The target was a DUF4238 domain-containing protein from the Rhizobium/Agrobacterium group.

Target sequence: MHWGVRLIHQGRQLLTSDRPVRLEFPLRSEKSFLTLPIGPRRLFVAAKSPRGLDQLLHGDPRVLVGRNNRRVVRQARQFVFAADDSERDWVSKHLAKEAQPGFFDFIRGASVKR

Starting minibinder: MLKRKKLRGGYAYVVNDDDDDIDVDENLAPYFYVKPKEDEKKGELTLEAYFRDGRKVFSITLPL

Backbone model:
């Protein structure tokens, strides 16, 4: 895969969660790509093809952020994380359905069960 | 209204109220630092993710 970091200069910030990795398409597909929020305005991106990476790096940032935020919220198990409190209502509206399948359940140290 | 906890680096929104006895590490920086590592001989890209305090969160290996 080819990889880079997408900067989000304005508009909505990236949310993340205890299932923060978005993987689209099977890894064998030339369309496959992965995103991972690494800051409120920094998104790690990787794609199978150079064209796929170029679309992630230079495509419409509003679409990218909106789709990424929806996916990480819908696949979250315990927590959704945000840098500020501006998205609380939006998060509330996009939670609470049946958990989406996620490929990676990585945030084992993010909570302590009593 | 959606439950939340204030963290050092932002907010944690609680997804499932049934897990009320679950607490979040308030020192957690929720955004990960990622170190991509390419191994051309194996044809692999390994992504290592860390909390800002240096604890490893996950590692994933992908084909180059």
């Amino acid at each position: 895969m080819h990889w880079g970091v997408r900067l989000i200069h304005q508009g909505r910030q990236l949310l993340t969660s205890d299932r923060p990795v978005r993987l689209e398409f099977p890894l064998r597909s030339e369309k496959s790509f992965l995103t991972l929020p690494i800051g409120p305005r920094r998104l790690f991106v990787a794609a199978k093809s150079p064209r796929g990476l170029d679309q992630l790096l230079h495509g419409d940032p509003r679409v990218l952020v909106g789709r990424n935020n929806r996916r990480v919220v819908r696949q979250a198990r315990q927590f959704v994380f945000a840098a500020d409190d501006s998205e609380r209502d939006w998060v509330s509206k996009h939670l609470a359905k049946e958990a989406q399948p996620g490929f990676f359940d990585f945030i084992r140290g993010a909570s302590v069960k009593r | 209204m959606l439950k939340r906890k204030k963290l050092r680096g932002g907010y944690a929104y609680v997804v499932n109220d049934d897990d009320d006895d679950i607490d979040v590490d308030e020192n957690l920086a929720p955004y990960f630092y990622v170190k991509p590592k390419e191994d051309e001989k194996k044809g692999e890209l390994t992504l290592e993710a860390y909390f800002r305090d240096g604890r490893k969160v996950f590692s994933i290996t992908l084909p180059l």

All structures and binding outcomes described here were computed by structure prediction, not measured.

## Round 1: L2G/A12I/Y13V

The substitutions L2G/A12I/Y13V scored far below the starting design, which remained the running best. The variant could not be placed reliably, so only the old contacts offered clues. The binder's loop residue Leu2 had rested on a target helix at Arg88, Val91 and Ser92. In strand 2, Ala12 had met target Phe81, while Tyr13 had packed against target Val80, Arg88 and Val91 and hydrogen-bonded to Asp85. Glycine and valine probably left this patch underfilled, although no substitution was tested alone.

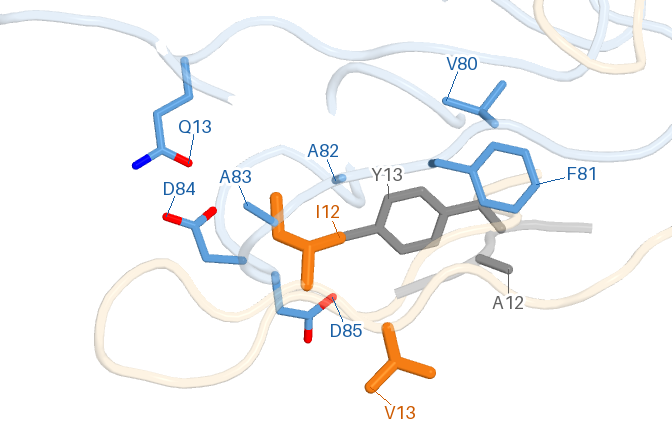
Y13V and A12I laid onto the earlier pose near target Val80, Phe81 and Asp85, with old side chains gray, new ones orange and target residues blue. These views use one predicted model apiece and draw its polar contacts as dashes; the description keeps to bonds found in a majority of the models.

## Round 2: P30I/F32P/I60V

With P30I/F32P/I60V, predicted affinity increased, and all three were carried forward. In a binder loop, Ile30 kept proline's contact with target Phe81 and also reached Ala82. Pro32 retained target Leu36 but gave up Pro20, and Val60 in strand 6 left target Phe104 and only grazed Leu27. Better nonpolar coverage at position 30, or a stiffer loop at 32, may have outweighed these losses.

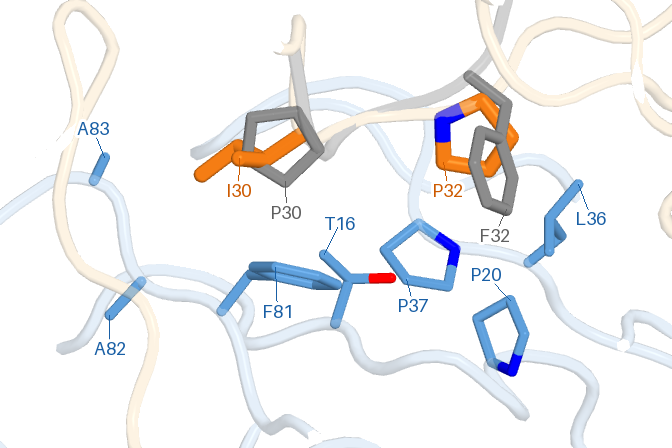
F32P and P30I beside target Pro20, Leu36, Phe81 and Ala82.

## Round 3: R4E/E38F

R4E/E38F was disfavored by the calculation and dropped. In binder strand 1, Arg4 had formed a salt bridge with target Asp85 despite the nearby positive charge of Arg88. Glu4 paired with Arg88 instead, but the neighboring hydrogen bonds from binder Leu2 and Tyr13 disappeared. In strand 4, Phe38 lost glutamate's hydrogen bond to target Trp3 and found no lasting partner. The new ion pair apparently did not repay these losses.

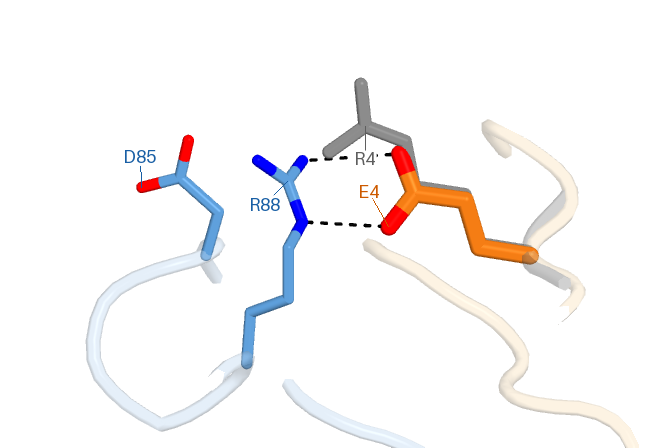
R4E with target Asp85 and Arg88.

## Round 4: I30F/Y31M

The loop substitutions I30F/Y31M scored below the running best. Binder Tyr31 had lain against target Thr16 and Pro37 through Pro40, hydrogen-bonding to the backbone of Leu14. Met31, lacking both ring and hydroxyl, touched only target Leu36. Phe30 took over part of the vacated surface but left target Phe81, suggesting that a neighboring ring was a poor replacement for the tyrosine.

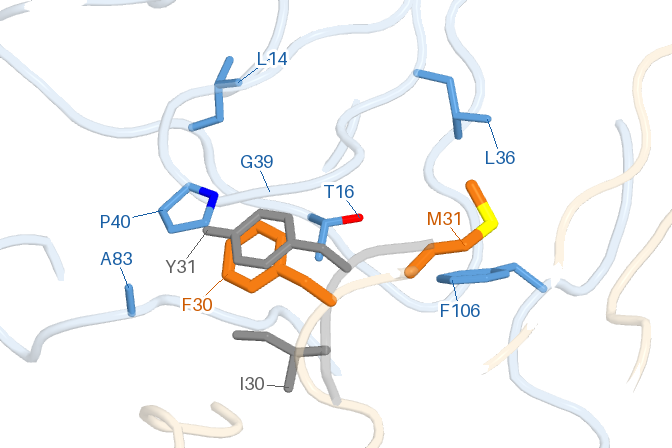
Y31M and I30F near target Leu14, Thr16, Leu36 and Pro40.

## Round 5: G9N

G9N left predicted affinity essentially unchanged and was not retained. Like glycine, asparagine at this binder loop position only skimmed target Ala82 and Ala83, so its amide seemed to have little to engage. Gains elsewhere, including a backbone hydrogen bond from binder Ile30 to target Thr16, brought no clear advantage.

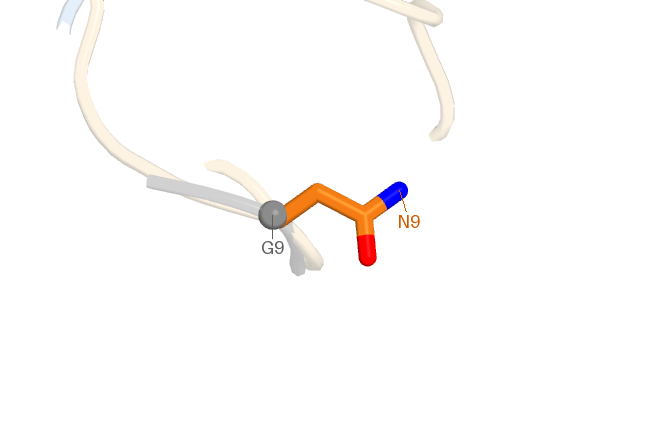
G9N, with no target residue close enough to be drawn.

## Round 6: G9W/G10W

With G9W/G10W, predicted affinity decreased, and the glycines stayed. At the entry to binder strand 2, the tryptophans, like the glycines, made only glancing contact around target Ala83. Meanwhile binder Leu7 lost target Phe81, and binder Ile30 lost Ala82. The bulky rings may have disturbed nearby packing without finding a pocket of their own.

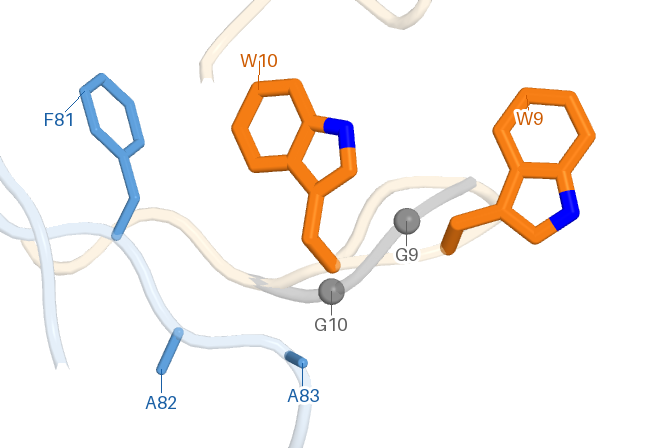
G10W and G9W near target Phe81, Ala82 and Ala83.

## Round 7: L7Q/E38D

L7Q/E38D was strongly disfavored by the calculation. Leu7 in binder strand 1 had packed against target Phe81, which the polar Gln7 hardly touched. Asp38, one methylene shorter than glutamate, no longer hydrogen-bonded to target Trp3. Poorer nonpolar cover and shorter reach were both plausible costs, but their shares could not be separated.

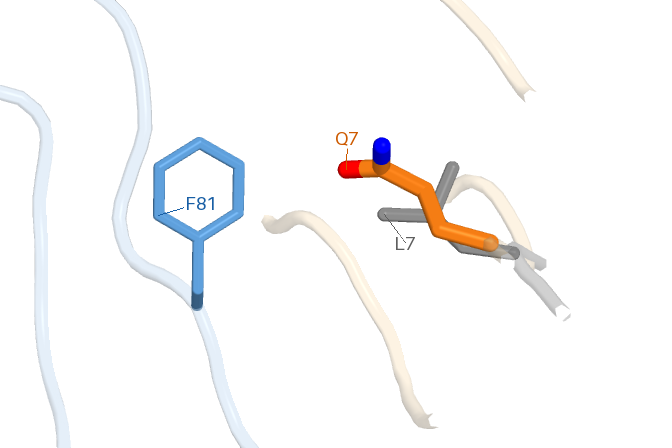
L7Q beside target Phe81.

## Round 8: I30P/P32Y

I30P/P32Y scored below the running best. Restoring the binder's Pro30 kept target Phe81 but surrendered Ala82, while Tyr32 lost target Leu36 and merely brushed Ile38. The binder also shifted on the target, suggesting that this loop helped set its overall seating.

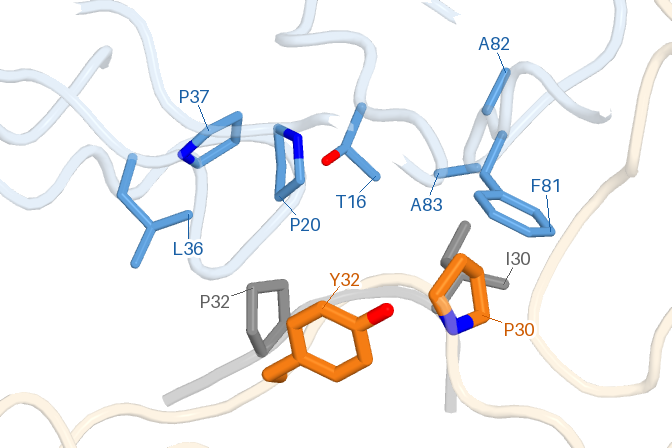
P32Y and I30P with target Leu36, Pro37, Phe81 and Ala82.

## Round 9: I30P/F51D

Predicted affinity decreased with I30P/F51D. Binder Pro30 again fell short of target Ala82. In another loop, Phe51 had rested on target Asp18 and Pro20, whereas Asp51 made no persistent contact, perhaps because a carboxylate suited neither an acidic nor a nonpolar neighbor. Both returns to Pro30 were thus disfavored, though neither isolated it.

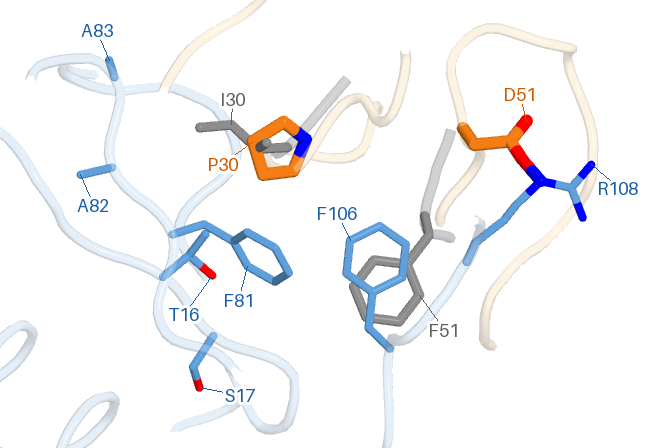
I30P and F51D near target Thr16, Phe81, Ala82 and Arg108.

## Round 10: E38D/F51L/P63D

E38D/F51L/P63D was disfavored by the calculation. Binder Asp38 lost the hydrogen bond to target Trp3, and Leu51, although nonpolar, did not reproduce phenylalanine's packing. In strand 6, Asp63 gained a salt bridge to target Arg114 in place of proline's backbone hydrogen bond with target Met1. That pairing was apparently insufficient compensation.

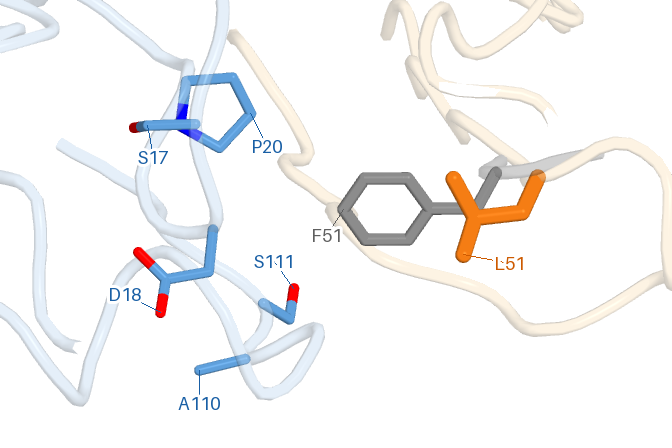
F51L beside target Ser17, Asp18 and Pro20.

## Round 11: L62F

L62F scored about level with the running best, so leucine was kept. Either side chain at this strand 6 position packed against target Met1 and Leu27, suggesting tolerance of different nonpolar shapes. The hydrogen bonds from binder Glu38 to target Trp3 and from binder Pro63 to target Met1 vanished without evident cost, a caution against blaming earlier outcomes on them alone.

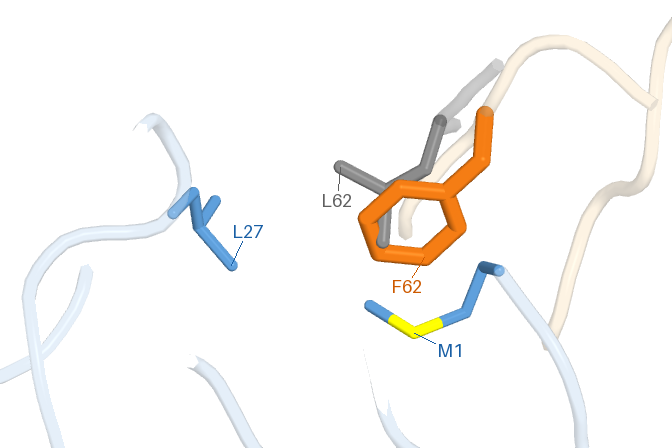
L62F with target Met1 and Leu27.

## Round 12: D19A/V57Q

D19A/V57Q was favored by the calculation and became the running best. The binder's loop residue Asp19 had lacked a stable partner, whereas Ala19 settled against target Val112. Nearby, binder Asn16 and Asp17 gained hydrogen bonds to the target's Ala76 backbone and Gln78, respectively. In strand 6, Gln57 exchanged valine's packing on target Pro20 for faint contact with Phe106 through Arg108. Removing a charge may have let the acidic loop approach a nonpolar surface, but either substitution could have contributed.

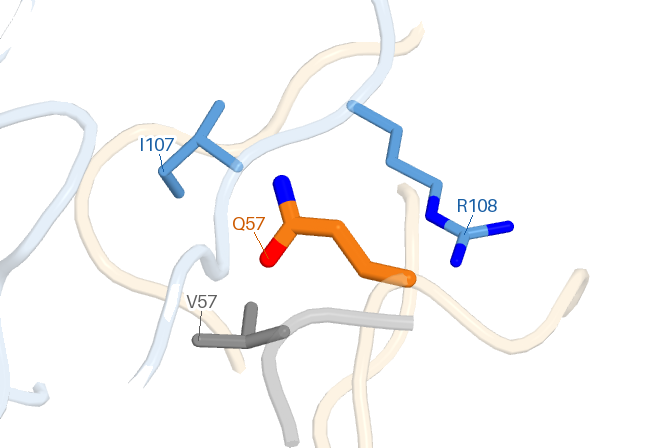
V57Q near target Ile107 and Arg108, with the old binder laid onto the new pose.

## Round 13: L62N

With L62N, predicted affinity decreased. Binder Leu62 had by then been packing against target Met1 and Leu34, while Asn62 scarcely reached Met1. The recently gained hydrogen bonds of binder Asn16 and Asp17 were also lost. Together with the tolerated phenylalanine, this single substitution suggested that the site preferred a nonpolar side chain to a small amide.

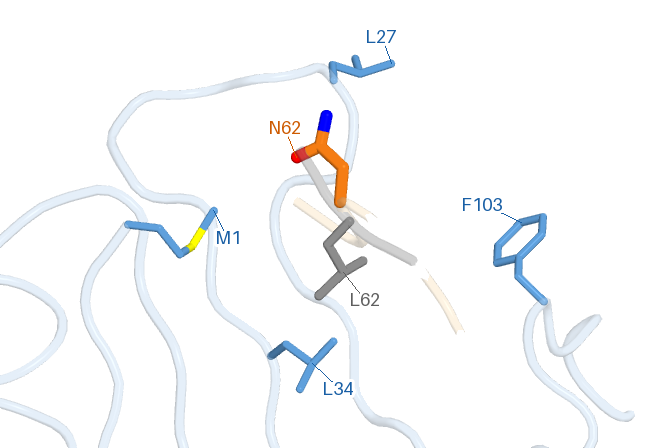
L62N near target Met1, Leu27 and Leu34.

## Round 14: D21H/P36D/L62Y

D21H/P36D/L62Y scored far below the running best. In the binder's acidic loop, His21 moved to target Gln78, abandoning aspartate's backbone hydrogen bond with Lys113. In strand 4, Asp36 kept target Trp3 but lost Phe44, placing a charge on an aromatic patch that probably suited proline better. Tyr62 packed against target Leu23, Leu27 and Leu34 and hydrogen-bonded to Ser32, but any benefit was hidden in the combination.

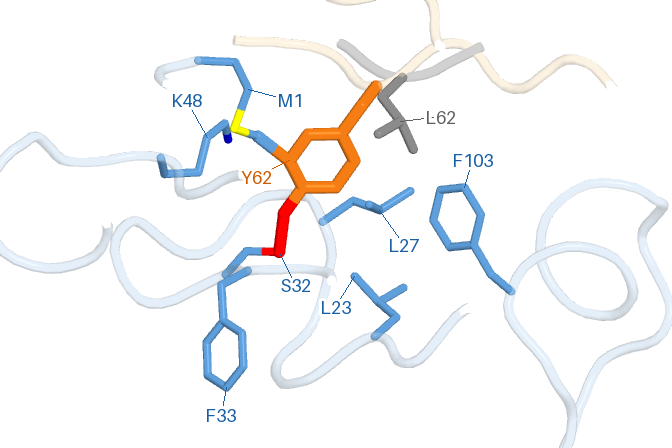
L62Y with target Met1, Leu23, Leu27 and Ser32.

## Round 15: L45F

L45F scored far above the running best and replaced it. In binder strand 5, Leu45 had touched only target Trp3, whereas Phe45 reached target Met1, Trp3, Phe44 and Ala46. The larger ring probably filled this nonpolar, partly aromatic site more completely. Its neighbors adjusted too: binder Glu38 now lay against Trp3 and hydrogen-bonded to the backbone of target Met1, and binder Leu47 gained target Leu36. Here the gain could be assigned to one substitution.

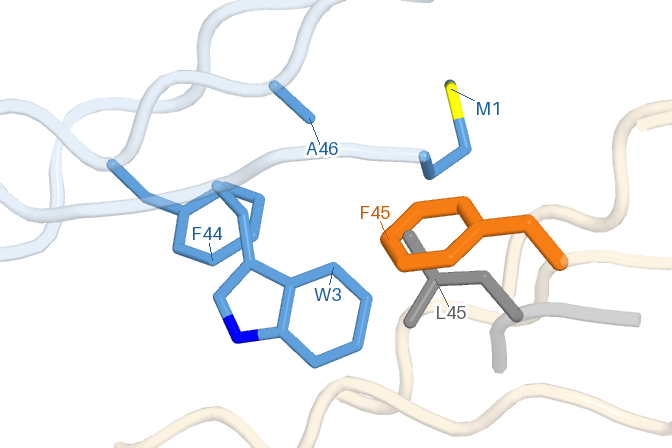
L45F among target Met1, Trp3, Phe44 and Ala46.

## Round 16: L2Y/L47Y

With L2Y/L47Y, predicted affinity decreased sharply. Binder Tyr2 lost leucine's packing on target Val91 and Ser92 and its backbone hydrogen bond to Arg88. In strand 5, Tyr47 kept target Leu36 and Phe44 and added Leu34. Release of the binder's N-terminus from the helix was the more visible explanation, although a hydroxyl among nonpolar residues at position 47 may also have been costly.

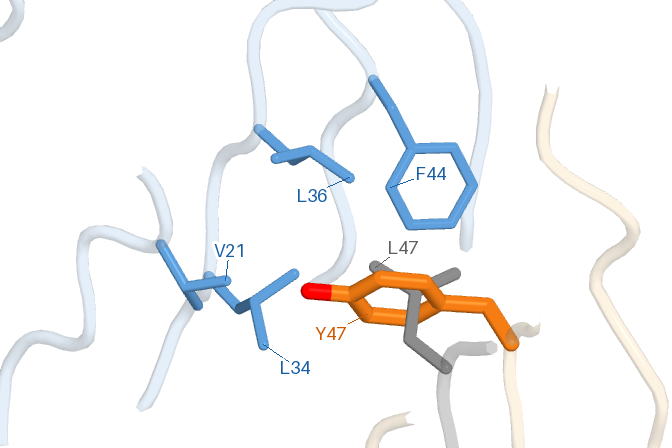
L47Y with target Val21, Leu34, Leu36 and Phe44.

## Round 17: L7V/L28Q/P63R

L7V/L28Q/P63R was disfavored by the calculation. Binder Leu7 and the loop residue Leu28 had both covered target Phe81, with Leu28 also touching Ile107. Neither the shorter Val7 nor the polar Gln28 held a contact. Arg63 lost proline's packing on target Leu27 and Arg28 and its backbone hydrogen bond to Lys48. Lost nonpolar contact at any of these sites could have explained the result.

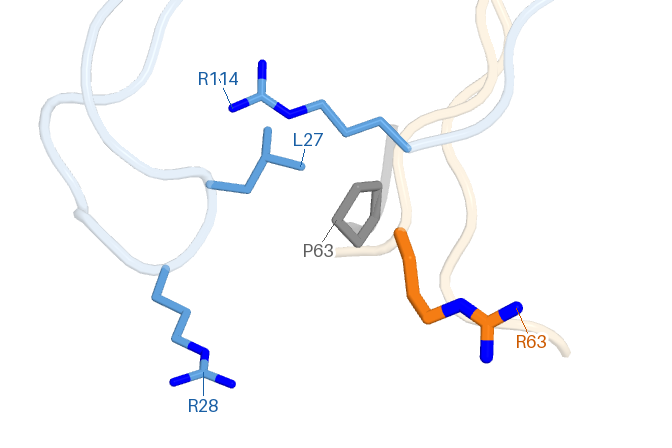
P63R near target Leu27, Arg28 and Arg114.

## The resulting design

The overall best came from round 15. It carried D19A/P30I/F32P/L45F/V57Q/I60V and scored far above the start, with a confidently predicted interface.

Final sequence: MLKRKKLRGGYAYVVNDDADDIDVDENLAIYPYVKPKEDEKKGEFTLEAYFRDGRKQFSVTLPL

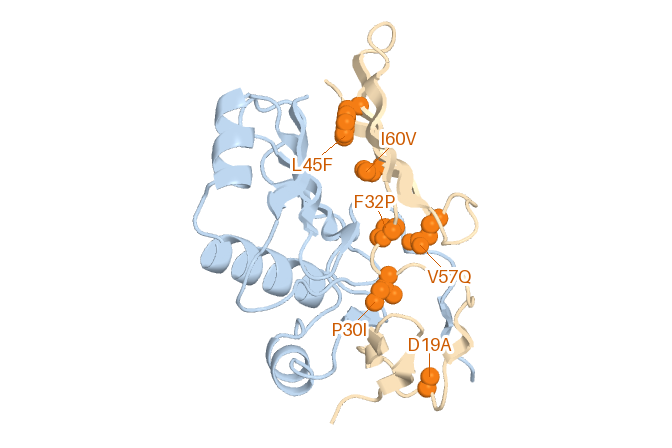
The whole final complex, with the target pale blue, the binder pale orange and side chains that differ from the start as orange spheres.

## What the target wanted from a binder

The predictions favored backbone pairing of binder Tyr11, Tyr13 and Val15 with target Ala82, Val80 and Gln78, flanked by fitted side chains. Binder Leu2 and Tyr13 met the target helix, Arg4 paired with target Asp85, and the aliphatic Leu7, Leu28 and Ile30 covered target Phe81. Binder Tyr31 supplied both a ring for packing and hydrogen bonding. Further backbone bonds joined binder Asp21, Asp23 and Asp25 to the target's C-terminal tail, where the small, uncharged Ala19 also rested.

Across the target's nonpolar surface, the clearest preference was for phenylalanine at binder position 45, against target Trp3 and Phe44. Binder Pro36 and Leu47 shared that patch, and position 62 accepted leucine or phenylalanine.

The predictions disfavored variants that shortened the leucines around target Phe81 or made them polar, put aspartate at binder position 36 or 51 or asparagine at 62, replaced Leu2, Tyr13 or Tyr31, or loaded positions 9 and 10 with large rings. Most of these changes came in combinations, so their individual costs remained uncertain. New salt bridges did not rescue variants that gave up established packing and hydrogen bonds.